The target is Tail protein.

Target sequence: MKINAKNYFKIDKTADVTPTNNIIRLATKVQIGMLESQDTEKEITELDAMKDGLELQDDMADFVQRVMRYTDKQMNTINDTVSIDKFGEGVGYLIMRLNGISDADIKLSEQKQRKAIEDSKASK

Starting binder sequence: SKAEQLKEIRKILVVDLLYGIIVFKAVREGKKINKKEAIKESKKAIAQLEQLKKDLKEIKKGIAPELEEDHEKLRKATKRALKRFKMLLRAAQS

Structure prediction before any mutation:
Amino acid sequence: MKINAKNYFKIDKTADVTPTNNIIRLATKVQIGMLESQDTEKEITELDAMKDGLELQDDMADFVQRVMRYTDKQMNTINDTVSIDKFGEGVGYLIMRLNGISDADIKLSEQKQRKAIEDSKASK
Amino acid sequence: SKAEQLKEIRKILVVDLLYGIIVFKAVREGKKINKKEAIKESKKAIAQLEQLKKDLKEIKKGIAPELEEDHEKLRKATKRALKRFKMLLRAAQS
């Protein structure tokens, strides 16, 4: 499948991606990690939470680099210039594409997410 | 086939999980949410996920050994997604 994540990572590159077992496994690990990072009922220390957060960030970066085949220099630019929130949105986009969800359905999903949040941002 | 059924279940879970992750993060960060929209989408997700739970139970019957790991991961993810949307629904209704 062909993927371009310019809208998230600001690099205009189309990757021809084969969903290998390793890429799908990493995508699943990343999605579970994102879910678990929000589990307020999980009893963990503050140090464990910081360690888990660093591991998730590393897994997300490795995932993005493996899927898009960005160079180390491109990944450094992304890490220096793309907000944590936008980076997470890009990871979500890649996870959806790898699971066979169309660009149209991803846009609908993102619109529903923004609709649930954006009313608090409106000046009107 | 059961493999294709698991793939379709995974597509549904991926979308629902990402919605829950994004909207719950906004709640955790103290952002205001559109309660009407969040209630509507959470109720739809809960109904959908309850059906996936039933589908996964049926698929388990006579499932090939090579599919057991994927099935178990989807079963756990479905339960976690249900818990997340029930929490989100309670937060949006309060």

All structures and binding outcomes here are computed predictions, not measurements.

The first step makes the mutation R84L in binder helix 3, and predicted binding is improved. Arg84 hydrogen bonds to the target's Gln38 and to the backbone of its Leu35, whereas Leu84 rests against Leu35. Target Gln38 picks up hydrogen bonds from binder Lys25 and Arg28, while losing one from Ile21. A nonpolar partner may suit Leu35 better than a long, charged one, although the rearrangement around Gln38 could also contribute. R84L is carried forward.

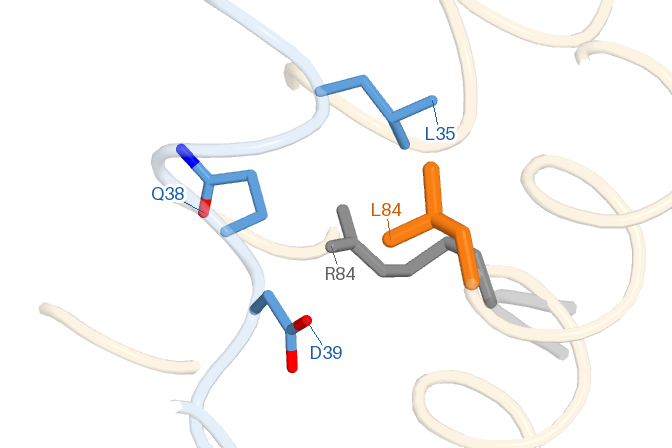
R84L, with the old side chain in gray, the new one in orange, and target Leu35, Gln38 and Asp39 in blue. These views use one predicted model apiece and draw its polar contacts as dashes; the description keeps to bonds found in a majority of the models.

I21L, in binder helix 1, ranks lower than the best design so far. Leucine keeps isoleucine's contacts with target Met34 and Leu35 and also reaches Gln38, but backbone hydrogen bonds from binder Val14 to target Gln31 and from binder Lys25 to target Gln38 disappear. Moving the side chain's branch point may disturb how the helix sits, despite the added contact. Ile21 stays.

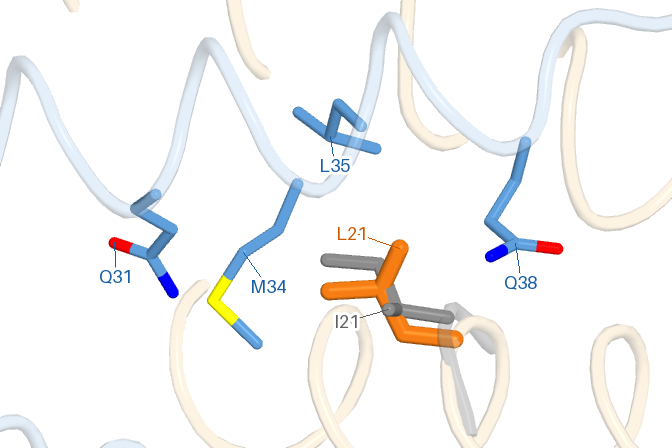
I21L beside target Gln31, Met34, Leu35 and Gln38.

L17I, one turn earlier in helix 1, gives a better predicted binder. Both side chains lie against target Gln31 and Leu35, so the differences appear elsewhere. Binder Arg10, Val14 and Ile21 gain contacts with target Ile24, Ile95 and Gln38, respectively, while binder Lys25 and Arg28 give up contacts with Gln38. Isoleucine, which branches close to the backbone, may seat the helix's nonpolar face more snugly. L17I is kept alongside R84L.

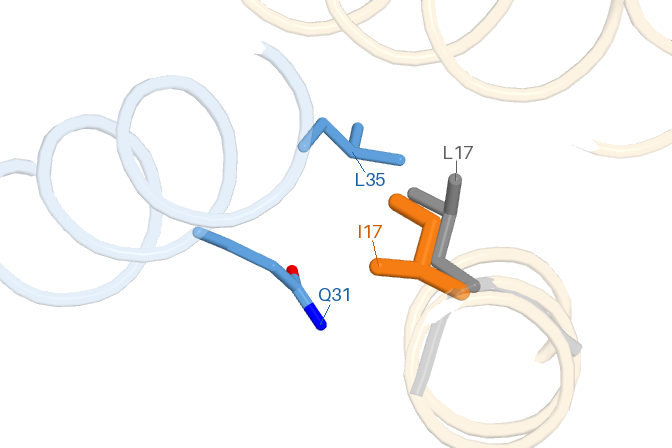
L17I with target Gln31 and Leu35.

With E37N in binder helix 2, predicted binding is essentially unchanged. Glu37 touches target Lys115 and Ala116 and forms a salt bridge with the lysine; neutral Asn37 keeps only a packing contact with Lys115. Binder Lys40 also ceases to sit near that positive charge, so reduced repulsion may offset the lost bridge. The mutation is not kept.

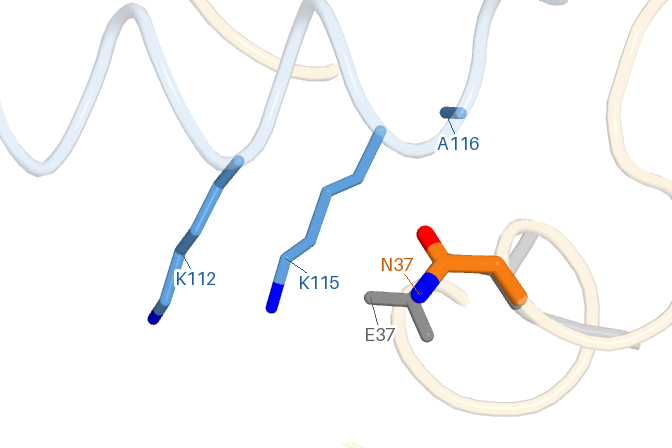
E37N near target Lys112, Lys115 and Ala116.

The next step, V14L in helix 1, scores below the best design so far. Val14 nestles against target Ile95, Met96 and Asn99, and the larger leucine additionally reaches Gln31 and Ile101. However, binder Arg10, Val15 and Glu41 lose their respective contacts with target Ile24, Ile101 and Lys112. Binder Lys31 gains a salt bridge to target Asp85, while binder Lys73 approaches the like charge of target Arg25. The extra bulk plausibly shifts the binder out of its close fit, and Val14 is retained.

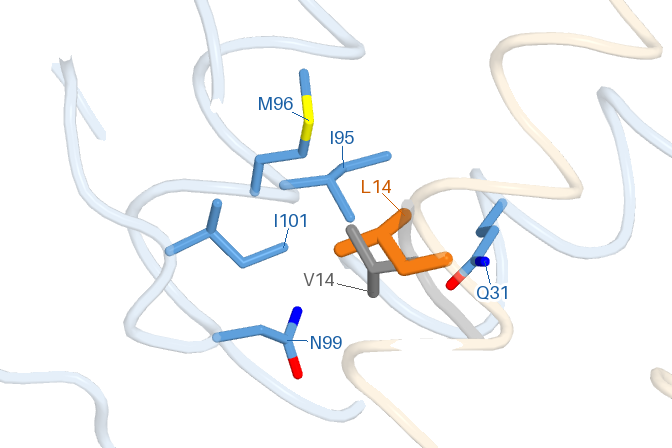
V14L among target Gln31, Ile95, Met96, Asn99 and Ile101.

L18I, also in helix 1, has no clear predicted effect. Either isomer covers target Gly92 and Met96, suggesting that branching matters little at this spot. Elsewhere, binder Lys11 gains contact with target Asn99, and binder Glu41 loses its salt bridge to target Lys112. The mutation is set aside.

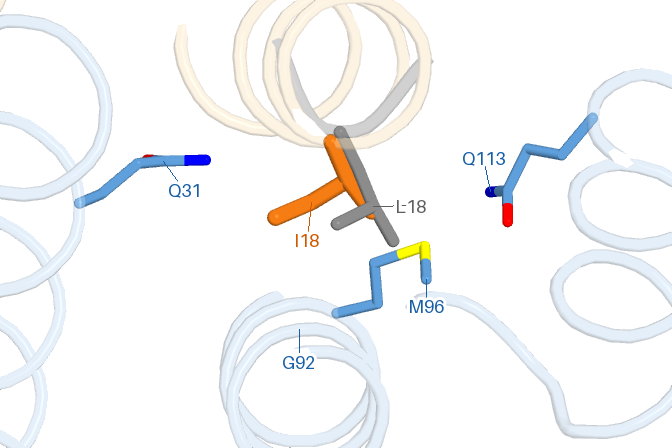
L18I with target Gln31, Gly92, Met96 and Gln113.

In helix 3, A77M ranks about level with the best design so far. Alanine already touches target Ile32, and the longer, flexible methionine finds no additional partner. The surrounding changes are mixed, including a new hydrogen bond from binder Arg10 to target Thr28 and the loss of the bridge from binder Glu41 to target Lys112. There seems to be room for more bulk but little reward for it, and Ala77 stays.

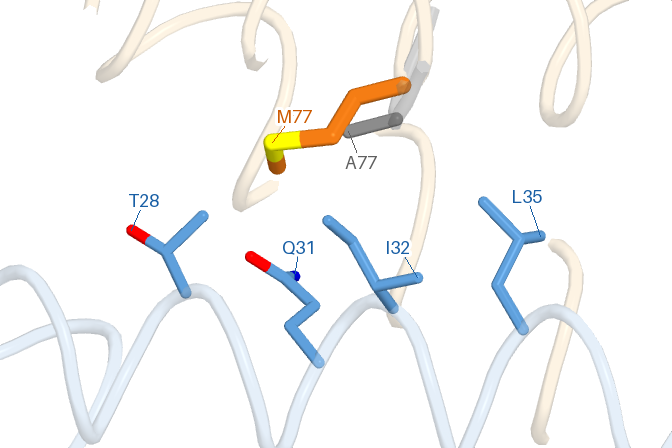
A77M beside target Thr28, Gln31, Ile32 and Leu35.

K32R, in the loop after binder helix 1, leaves predicted binding about the same. Lysine and arginine each make a backbone-to-backbone hydrogen bond with target Glu118. That bond needs no particular side chain and the positive charge is conserved, which probably explains the result. Lys32 remains.

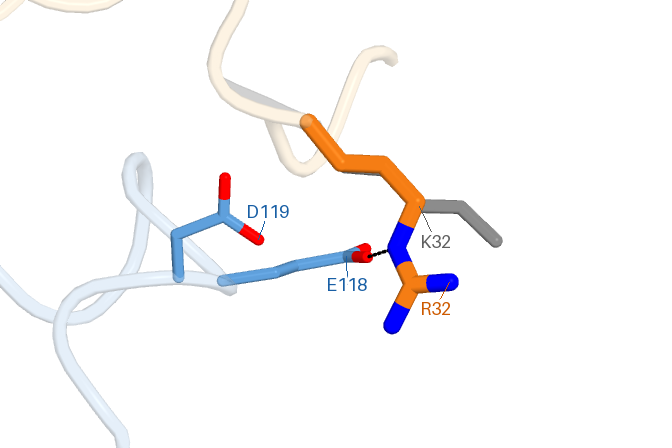
K32R near target Glu118 and Asp119.

E37K reverses a charge in helix 2, and the predicted effect is neutral. Glutamate's salt bridge to target Lys115 gives way to one between the new lysine and target Asp119. Packing against Lys115 persists, contact with target Ala116 goes, and binder Lys40 is no longer close to Lys115. With negative, neutral and positive residues ranking alike, position 37 appears to have little charge preference. Glu37 is retained.

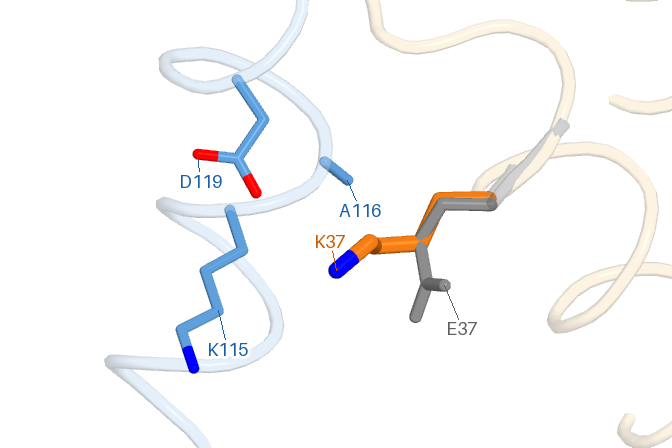
E37K with target Lys115, Ala116 and Asp119.

K25T in helix 1 and N34D in the loop come together, and the pair scores about the same as the best design so far. Thr25 exchanges lysine's salt bridge to target Asp85 for a hydrogen bond to target Gln38, which binder Leu84 now also touches. Asp34 preserves asparagine's backbone hydrogen bond and packing with target Ala116 and adds a bridge to target Lys121, but lies near the like charge of target Glu118. Gains and losses may cancel, though the separate effects are unknown. Neither mutation is kept.

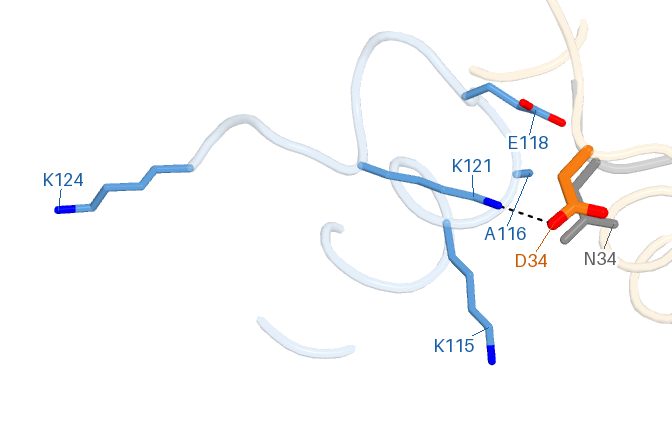
N34D among target Lys115, Ala116, Glu118, Lys121 and Lys124.

After F24Y in helix 1, predicted binding is again unchanged. The aromatic ring still leans on target Gln38, and the added hydroxyl hydrogen bonds to target Thr40. Such a bond may bring little net benefit if it merely replaces bonds to water. The design keeps Phe24.

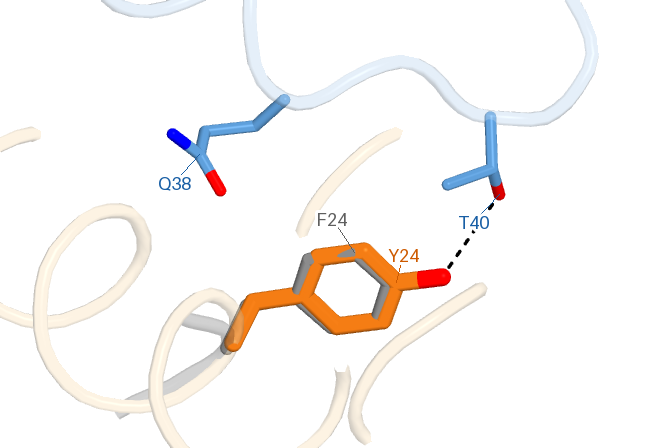
F24Y beside target Gln38 and Thr40.

The loop mutation I33V makes no real difference to the ranking. Ile33 only grazes target Ala116, Ile117 and Glu118, and the shorter valine just brushes Ala116. Trimming so peripheral a side chain presumably removes little from the interface. It is not carried forward.

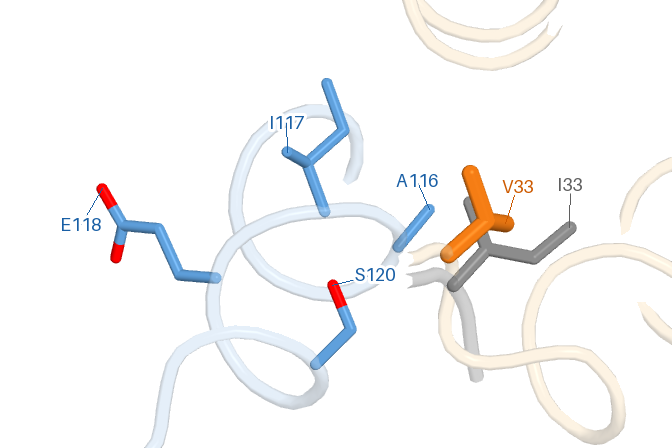
I33V near target Ala116, Ile117, Glu118 and Ser120.

A step combining L18N in helix 1 with K73L in helix 3 ranks higher than the best design so far. Asn18 keeps leucine's contact with target Met96 but loses the one with Gly92. Where Lys73 touched target Thr28, Leu73 lies along target Arg25 and Lys29. Binder Glu69 also gains a salt bridge to Lys29, and binder Val14 reaches target Gln31.

One reading is that leucine removes a positive charge from beside a basic patch while covering the nonpolar stems of its side chains. However, neither mutation is tested alone, so the improvement belongs to the pair. Both are carried forward.

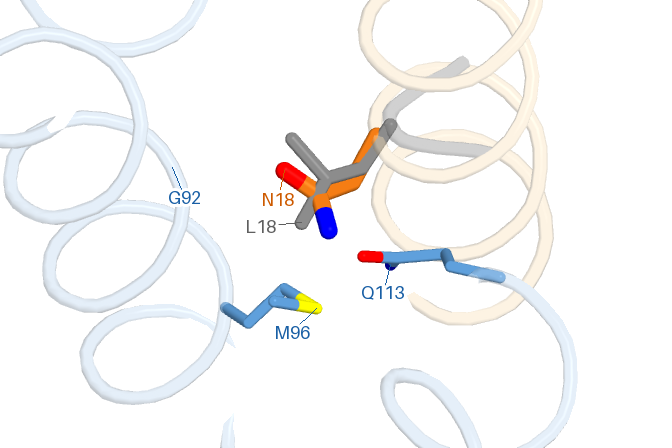
L18N with target Gly92, Met96 and Gln113.

F24L, in helix 1, gives neither a better nor a poorer predicted binder. Phenylalanine rests on target Gln38, which leucine scarcely reaches. Binder Arg28 gains hydrogen bonds to target Thr40 and the Gln38 backbone, while binder Ala81 loses touch with target Leu35. Taken with the tyrosine result, this suggests a tolerant position where the ring is dispensable. Phe24 stays.

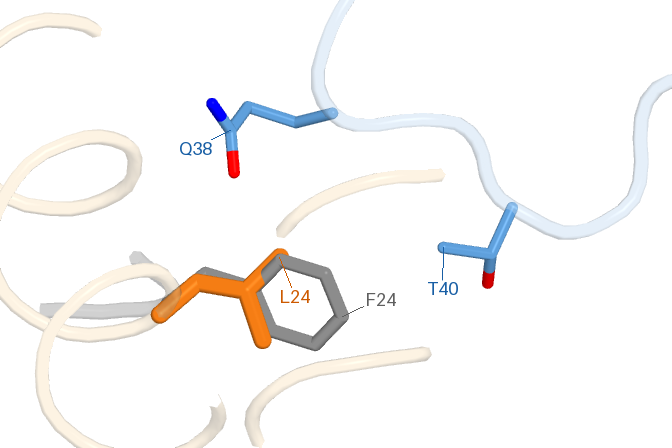
F24L beside target Gln38 and Thr40.

V15I, in the same helix, scores on a par with the best design so far. Both valine and isoleucine meet target Ile101, and the extra carbon finds no new partner. Valine seems sufficient for this nonpolar contact and is retained.

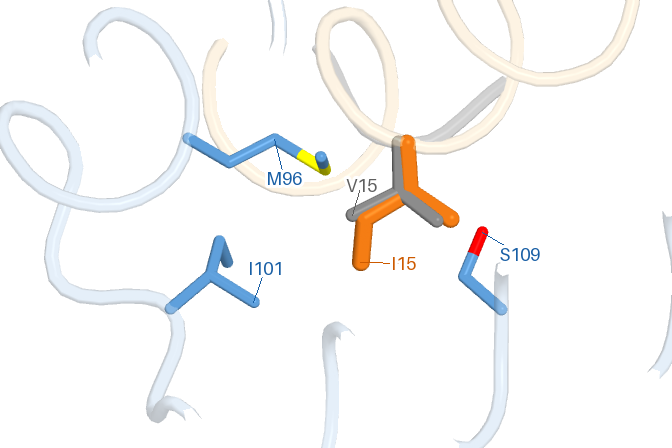
V15I near target Met96, Ile101 and Ser109.

Pairing Y19F in helix 1 with L74A in helix 3 leaves predicted binding essentially unchanged. Phe19 lies against target Lys112 and Gln113 just as tyrosine does. Leu74 only skims target Thr28, and Ala74 has no consistent contact with the target. Binder Leu73 now touches Thr28, while binder Arg10 loses target Asn99. The hydroxyl and the leucine may both matter little, although opposing effects cannot be excluded. Neither mutation is kept.

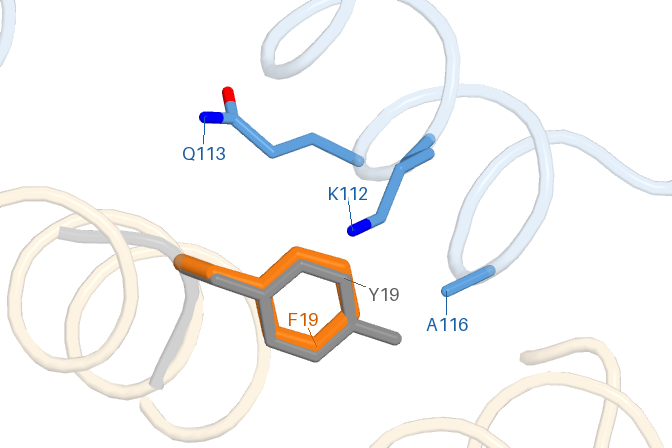
Y19F with target Lys112, Gln113 and Ala116.

The best design overall carries L17I, L18N, K73L and R84L. It is a far better predicted binder than the start, and its interface is modelled with confidence.

Final binder sequence: SKAEQLKEIRKILVVDINYGIIVFKAVREGKKINKKEAIKESKKAIAQLEQLKKDLKEIKKGIAPELEEDHELLRKATKRALKLFKMLLRAAQS

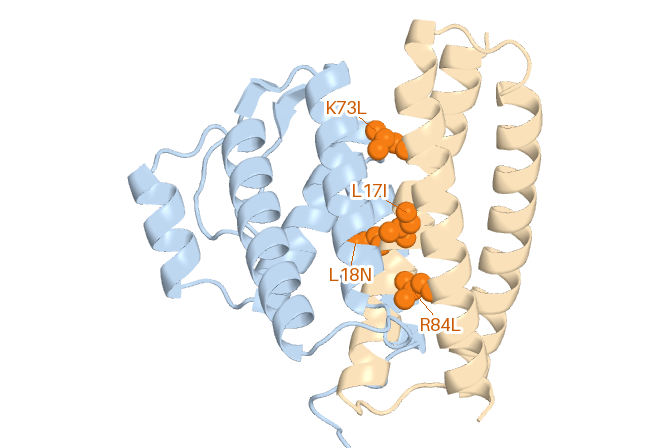
The whole final complex, with the target in pale blue, the binder in pale orange and the side chains changed by L17I, L18N, K73L and R84L as orange spheres.

For this target, the predictions favor a closely fitted, largely nonpolar face on binder helix 1. They prefer a compact valine at 14 against target Ile95 and Met96, and isoleucines at 17 and 21 along the target stretch from Gln31 to Gln38. Leucine ranks lower at all three positions, even where it touches more residues, so shape appears to count for more than reach. Binder Val15 and an aromatic ring at 19 extend this face to target Ile101, Lys112 and Gln113.

On helix 3, the predictions favor leucine over arginine at 84, next to target Leu35. They also favor leucine at 73, beside target Arg25 and Lys29, in combination with asparagine at 18 on helix 1. Salt bridges flank these contacts in the model, including binder Glu69 and Asp70 with target Arg25 and binder Arg80 with target Glu36, though their individual worth is untested.

The changes to avoid are leucine in place of the side chains at 14, 17 and 21, and a return to arginine at 84. Changing the charge at 37, adding bulk at 15 or 77, adding a hydrogen bond at 24 and making conservative swaps in the loop are all tolerated, but bring no predicted gain.